Side-chain changes in a minibinder against GCN5

The target is N-acetyltransferase GCN5 from Alphaproteobacteria.

Target sequence: MPNEAGQIGFTPVTAGHYPLLLDWLHRPHVRDWWGEPETELGHIRAMVEGRDTTRPFIIELDGRPIGYIQYWFLADNKDPELVEASPWLAELPDDAVGVDLTIGEAGLLSRGIGSRAVSQMVRRLLEQGHATILIDPDIENHRAVQAYRKAGFQPVPHLEGRTKGVLIMQYDKKNETNT

Starting binder sequence: EEEEEELEEELMQLGKEEMEELREENANGSSSSSSSSSSRRRRRRYTLRYLFYLLKYYLRWKERQQ

Co-folded model of the target and the binder:
């Protein structure tokens, strides 16, 4: 049956989610790409408490929590000190929004769920009027890069070789004109 | 409480070191950094979210120097 993949939903993170998030952050497949669990949870806590404008969500599959997705605003993070250290940042539109995600449940990896979650978040961001949507996987994470290409992202060519260890990708709106 | 202060100090020091390293690499335009500094961390990936946190830690470190 073609419709056994389940329905993806997003619920804003609250303090009640902190134990689950910490548990996921300790899992080996998350540790491969995300930093120290307590440090990462501290970042999410700052978002929930309003000290960071990044928007954090629990990814749900048929109502069950399965992962984490967030989006951030470049304009809120683009500081002159950072641009001086990384001048290529000035070449991104100030109104860009970036997405980061992880599937917390290892058994759900490689089933297209991550790509679907990204695509659904992109649709939400486009409906909110955001013109530039970014994602930046590790350049050696070929599975993630391929998944994001399928979700409609393409590398930003003039940034290749100028970013350390990641591939900056931008959503290509032409994928939305095929009705 | 003391564990939180230790972690925060470690993060501020990391922010200072990594921001300075990024500036040096940008100014040089090459990978000819000294072997003594590069031997501890040879492969670093700088996602945008990581850069934003490095900035926050760095700015906090700078504030404490004043």
């Amino acid at each position: 049956m073609p419709n056994e993949a389940g329905q993806i939903g997003f619920t804003p993170v609250t303090a009640g989610h902190y134990p689950l998030l910490l548990d996921w952050l300790h899992r080996p497949h998350v540790r491969d790409w995300w930093g120290e669990p307590e440090t990462e949870l501290g970042h999410i806590r700052a978002m929930v408490e309003g000290r960071d404008t990044t928007r954090p969500f629990i990814i749900e599959l048929d109502g069950r929590p399965i992962g984490y997705i967030q989006y951030w605003f470049l304009a809120d993070n683009k500081d002159p000190e950072l641009v001086e250290a990384s001048p290529w940042l000035a070449e991104l539109p100030d109104d860009a929004v970036g997405v980061d995600l992880t599937i917390g449940e290892a058994g759900l990896l490689s089933r297209g769920i991550g790509s679907r979650a990204v695509s659904q978040m992109v649709r939400r961001l486009l409906e909110q009027g955001h013109a530039t949507i970014l994602i930046d996987p590790d350049i050696e994470n070929h599975r993630a890069v391929q998944a994001y290409r399928k979700a409609g992202f393409q590398p930003v060519p003039h940034l290749e070789g100028r970013t350390k260890g990641v591939l900056i990708m931008q959503y290509d709106k032409k994928n939305e004109t095929n009705t | 409480e003391e564990e939180e202060e230790e972690l925060e100090e470690e993060l501020m020091q990391l922010g200072k070191e990594e921001m300075e390293e990024l500036r040096e690499e940008n100014a040089n335009g090459s990978s000819s950094s000294s072997s003594s500094s590069s031997s501890r961390r040879r492969r670093r990936r700088y996602t945008l979210r990581y850069l934003f946190y490095l900035l926050k830690y760095y700015l906090r470190w700078k504030e404490r120097q004043q």

All structures and outcomes here are computed rather than measured, and real binding may differ.

Mutant 1 makes the binder changes L11Q, L22Y, R43Q and F52L. Originally, L11 touches target T39, L22 touches target A85, R43 pairs with target E140, and F52 sits against target W72, L74, N77 and L82. These changes sharply lower predicted affinity, and the starting design remains the incumbent. No reliable binding arrangement emerges. Leucine may underfill the aromatic site at position 52, though the other changes could contribute.

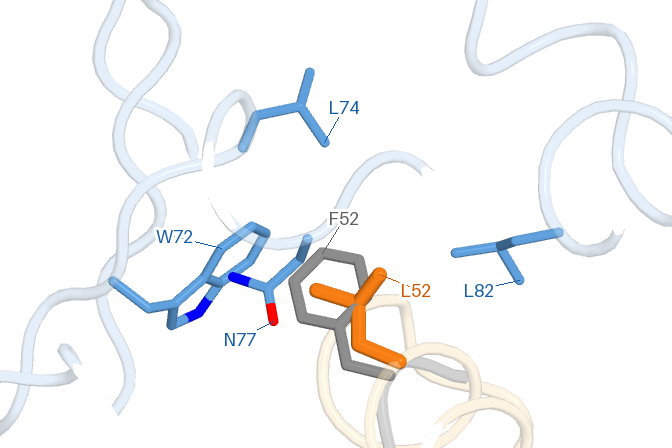
F52L beside target W72, L74, N77 and L82, with the old side chain gray, the new one orange and target residues blue. Only one of the repeated predictions is pictured each time, with dashes for its possible hydrogen bonds; the text goes by what most predictions agree on, which may be fewer bonds.

Mutant 2 introduces Y53Q and Y58R in the second helix, where Y53 rests on target H43 and Y58 grazes target E81. Against the incumbent, the pair is predicted to lose on binding. Its placement is uncertain, so lost ring packing on target H43 is only a possible cause.

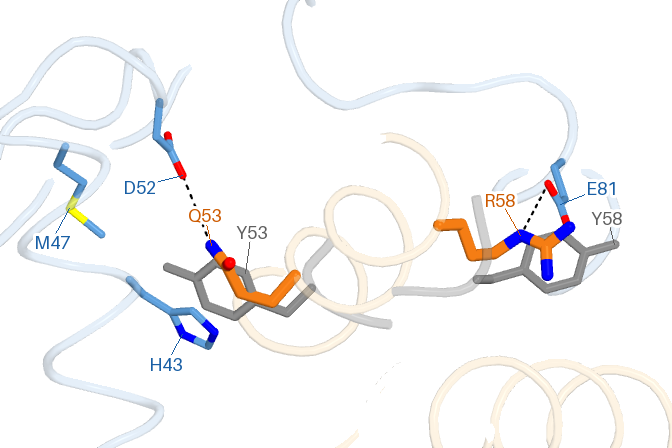
Y53Q and Y58R with target H43, M47, D52 and E81.

Mutant 3 combines E25Q, R44Y and K56R. E25 and K56 form salt bridges with target K164 and D52, respectively, while R44 brushes target K164 and G165. In this model, the binder appears no better or worse at binding. R56 keeps its bridge and adds a hydrogen bond to target N77, perhaps offsetting the loss of the E25 bridge and of binder Y46's backbone bond to target K164.

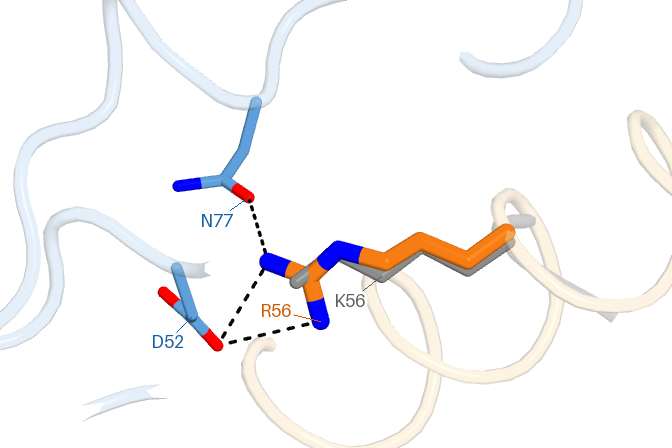
K56R with target D52 and N77.

Mutant 4 carries R45H, L48M, Y53R and L55K. Loop residue R45 pairs with target D138 and contacts target D32, W33 and G165. In the second helix, L48 meets target W72, W88 and D136, Y53 meets target H43, and L55 meets target D79 and L82. The set leaves predicted affinity about the same and is not kept. H45 hydrogen-bonds to target D138, M48 reaches more hydrophobic residues, and R53 and K55 pair with target E40 and D79. Binder R49 switches its salt bridge from target E40 to D100, and binder Y57 loses a hydrogen bond, so gains and losses may cancel.

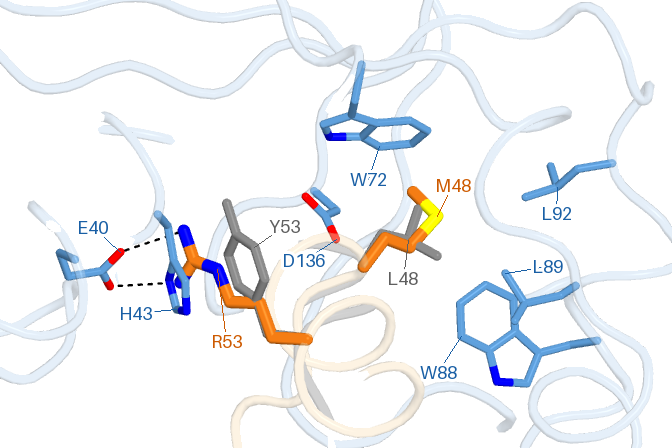
L48M and Y53R with target E40, H43, W72, W88 and L89.

Mutant 5 pairs R45H with L55F, replacing the arginine bridged to target D138 and the leucine lying on target D79 and L82. It is expected to beat the incumbent on binding, and both changes are carried forward. H45 hydrogen-bonds to target D138 and the G165 backbone, F55 extends onto target E81, and binder Y58 gains a hydrogen bond to that glutamate. The broader ring may cover this patch better, although neither change is tested alone.

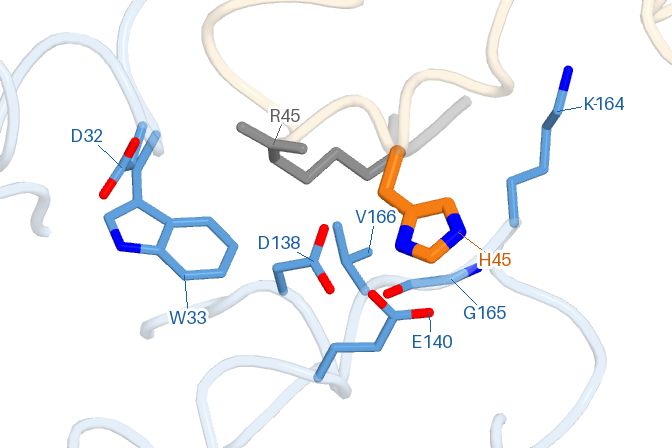
R45H with target D32, W33, D138 and G165.

Mutant 6 contains E21D, S31Y and H45Y. E21 lightly touches target K164, S31 has no stable partner, and H45 bonds to target D138 and G165. Modelled binding appears essentially unchanged, so the incumbent stays. D21 and Y31 make no lasting contact, while Y45 moves to target W33, W34, G35 and the R31 backbone, plausibly an even trade.

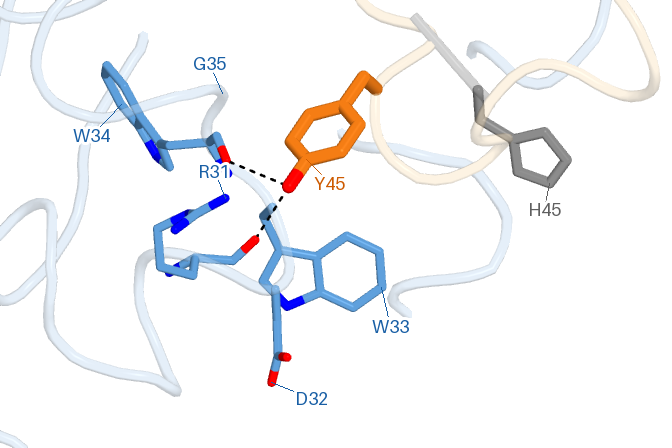
H45Y near target R31, W33, W34 and G35, with the old binder overlaid on the new pose.

Mutant 7 makes G15A, M19F and L48M. In the first helix, G15 has no regular target contact and M19 skims target E81, L82 and A85. L48 lies against target W72, W88, D136 and I168. Together the changes raise predicted affinity, and this mutant becomes the incumbent. F19 packs against the residues that methionine only skimmed, and M48 adds target L89 and L134 while keeping its backbone bond to target D136. A15 gains no partner. Fuller hydrophobic packing probably helps, with flexible methionine reaching farther than branched leucine.

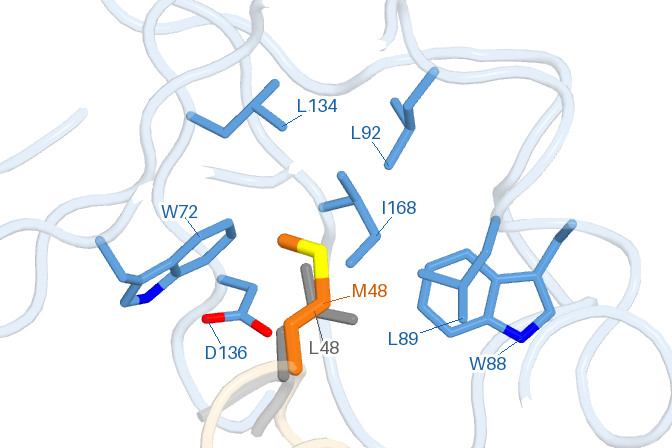
L48M among target W72, W88, L89, L134, D136 and I168.

Mutant 8 introduces L22K and F55N, where L22 touches target A85 and F55 covers target D79, E81 and L82. Against the incumbent, it is predicted to lose heavily on binding. K22 still touches target A85, and N55 hydrogen-bonds to target D79, but neither N55 nor binder F19 packs against target E81. A small polar side chain may be a poor substitute for the ring, and the lysine may carry its own cost.

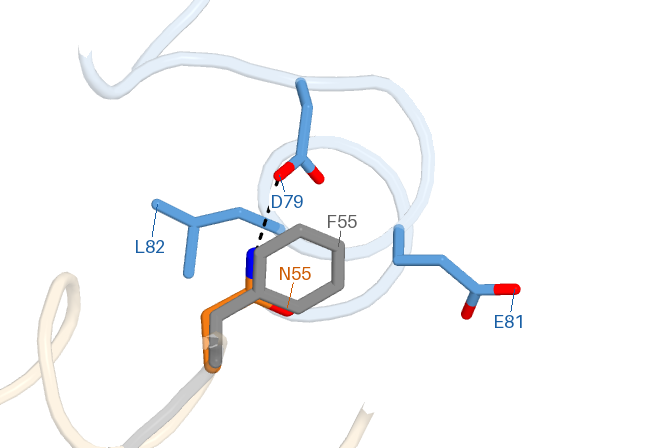
F55N with target D79, E81 and L82.

Mutant 9 combines M48Q, R49K and L51I. M48 fills the hydrophobic pocket, R49 lies against target W34 and D100 while pairing with target E40, and L51 touches target W88. In this model, the binder appears far worse at binding. It shifts on the target: Q48 retains only target W88 and the backbone bond, K49 turns toward target H43, D52, W72 and N77, and I51 loses steady contact. This suggests that the original residues jointly anchor the second helix.

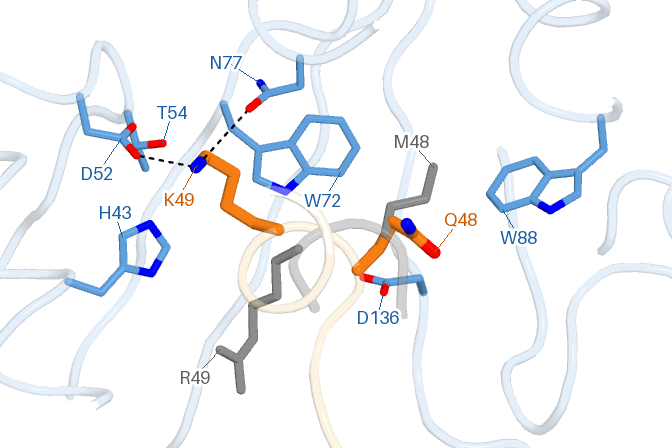
R49K and M48Q with target H43, D52, W72, N77, W88 and D136.

Mutant 10 carries E4K, Y57F and Y58H. E4 forms a salt bridge with target R45, and Y57 and Y58 hydrogen-bond to target H43 and E81, respectively. The effect is lower predicted affinity. H58 preserves its bond, but F57 lacks the hydroxyl to do so, and K4 places a positive charge near target R45. Repulsion and the missing bond are both plausible causes.

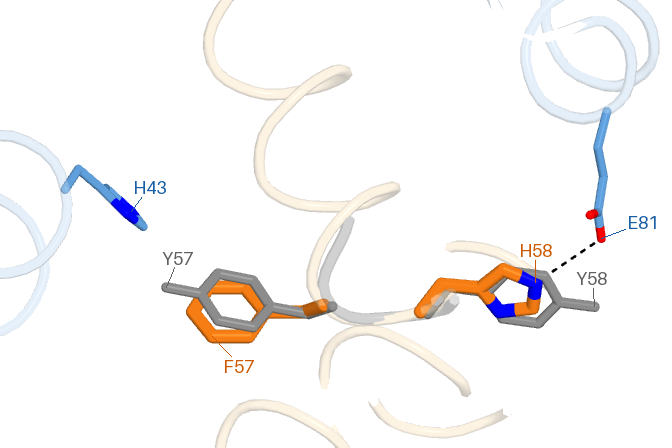
Y57F and Y58H with target H43 and E81.

Mutant 11 makes E25R, M48G and R49T. E25 pairs with target K164, M48 occupies the pocket at target W72 and W88, and R49 pairs with target E40. The mutant is expected to trail the incumbent on binding by a wide margin. The model cannot place it reliably, perhaps because glycine empties the pocket while the other changes remove favorable charge pairs.

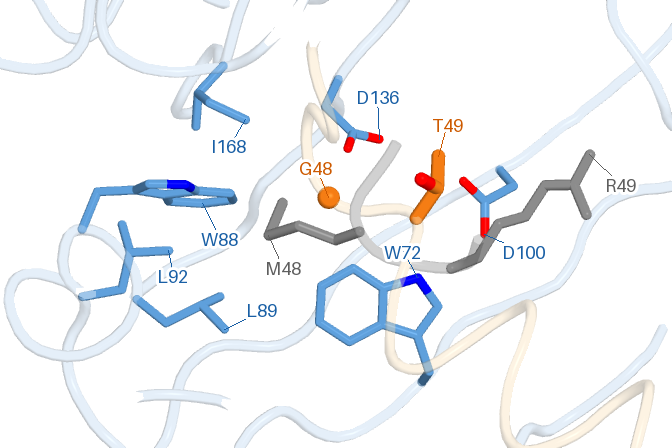
M48G and R49T overlaid on the earlier pose, with target W72, W88, D100 and D136.

Mutant 12 contains H45D, Y46A, M48D and Y53K. Besides the pocket methionine, these replace H45, bonded to target D138, Y46, lying along target K164, and Y53, contacting target H43 and D52. Modelled binding appears much weaker, with no dependable arrangement of the complex. Burying aspartate in a hydrophobic pocket is probably costly, as is placing another near target D138.

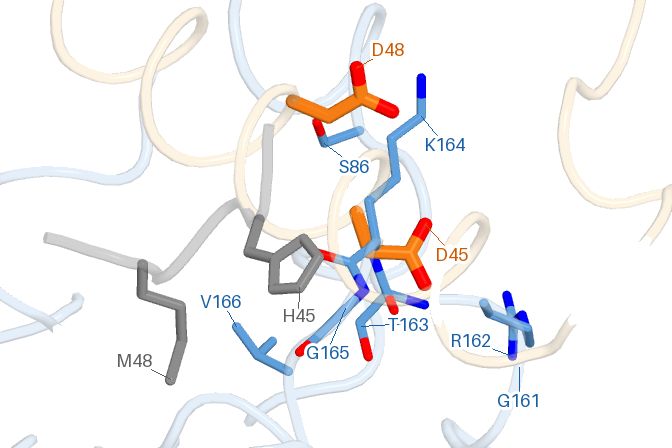
M48D and H45D overlaid on the earlier pose, with target S86, K164, G165 and V166.

Mutant 13 combines N26A, M48L and F55R. N26 bonds to the target E84 backbone and touches target A85 and P87, M48 fills the pocket, and F55 covers target D79, E81 and L82. The changes reduce predicted affinity. L48 gives up target L89, L134 and I168, while R55 gains a salt bridge to target D79 but leaves target E81. A26 loses the backbone bond. Reduced packing may outweigh the new charge pair.

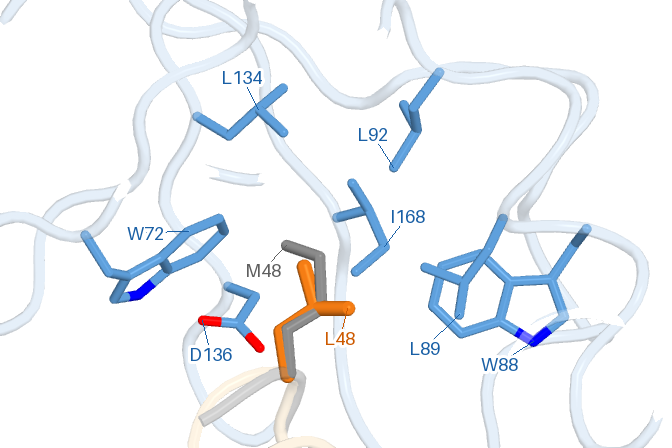
M48L among target W72, W88, L89, L134 and I168.

Mutant 14 pairs S33G, at a loop position without a steady partner, with K56R, at the salt bridge to target D52. It is predicted to tie on binding, and the incumbent stays. G33 remains unengaged, and R56 again adds a hydrogen bond to target N77, which seems to contribute little beyond the retained bridge.

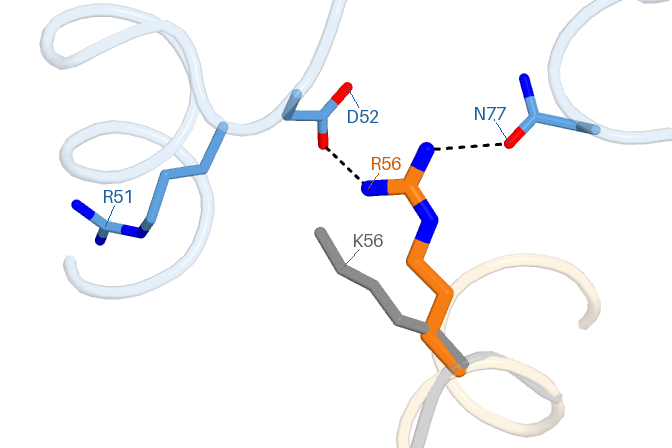
K56R with target R51, D52 and N77.

Mutant 15 introduces H45Y and M48R, where H45 contacts target D138 and G165 and M48 sits among the target's pocket residues. In this model, the pair appears to leave the binder much worse at binding, and no clear placement emerges. Because H45Y is tolerated in mutant 6, a charged arginine in the pocket is the likelier cause.

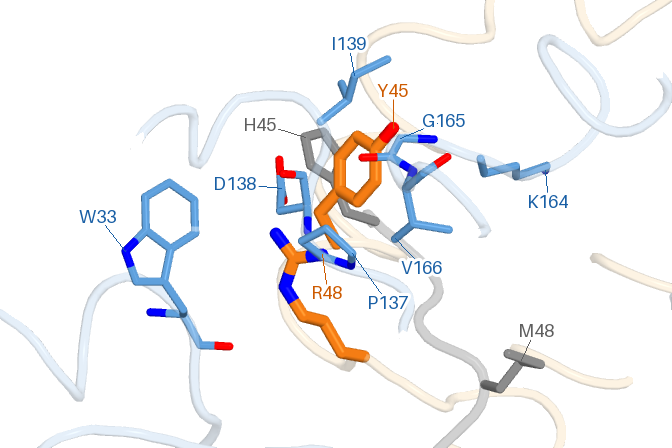
M48R and H45Y overlaid on the earlier pose, with target W33, D138, K164 and V166.

Mutant 16 makes E3T, E10R, N26A and L59K. E3 and E10 have no stable target partners, N26 contacts target E84, A85 and P87, and L59 grazes target E81. These changes raise predicted affinity, and all are kept. R10 and K59 form salt bridges with target E36 and D79, respectively, A26 touches target A85, and T3 remains unengaged. The new pairs with acidic surface residues plausibly explain the gain, though no change is isolated.

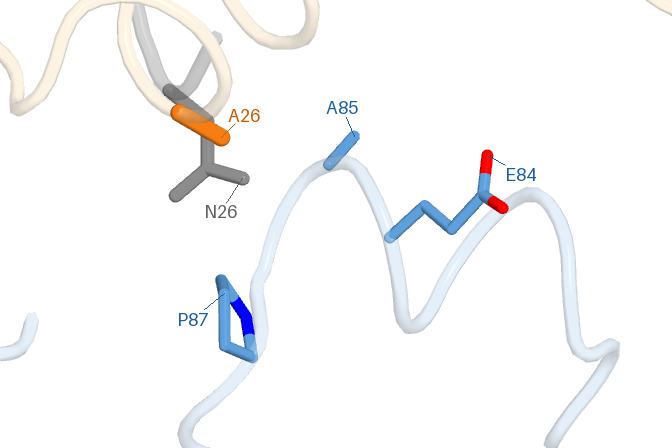
N26A with target E84, A85 and P87.

Mutant 16 is the best design overall, with a confidently modelled interface and far better predicted binding than the start. It carries E3T, E10R, G15A, M19F, N26A, R45H, L48M, L55F and L59K.

Final binder sequence: EETEEELEERLMQLAKEEFEELREEAANGSSSSSSSSSSRRRRRHYTMRYLFYLFKYYKRWKERQQ

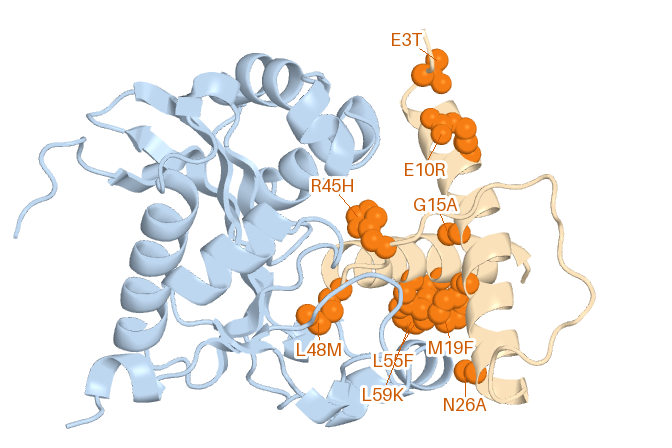
The final complex, with the target pale blue, the binder pale orange and side chains that differ from the start as orange spheres.

The predictions favor a hydrophobic center with complementary charges around it, although individual preferences are inferred from grouped changes. Binder position 48 suits a long, flexible, nonpolar side chain, with methionine reaching target W72, W88, L89, L134 and I168. Phenylalanines at binder positions 19, 52 and 55 cover the surface around target L82. In the binder loop, H45 meets target D138 and the Y46 backbone bonds to target K164. Basic residues at binder positions 10, 49, 56 and 59 match target E36, E40, D52 and D79, respectively, while binder R23 and K62 pair with target E81 and binder E25 with target K164.

The predictions disfavor designs that put glycine, glutamine or a charged residue at binder position 48, replace the rings at 52 or 55 with small side chains, or bring positive charge near target R45. An extra hydrogen bond alone is not a dependable route to better predicted binding.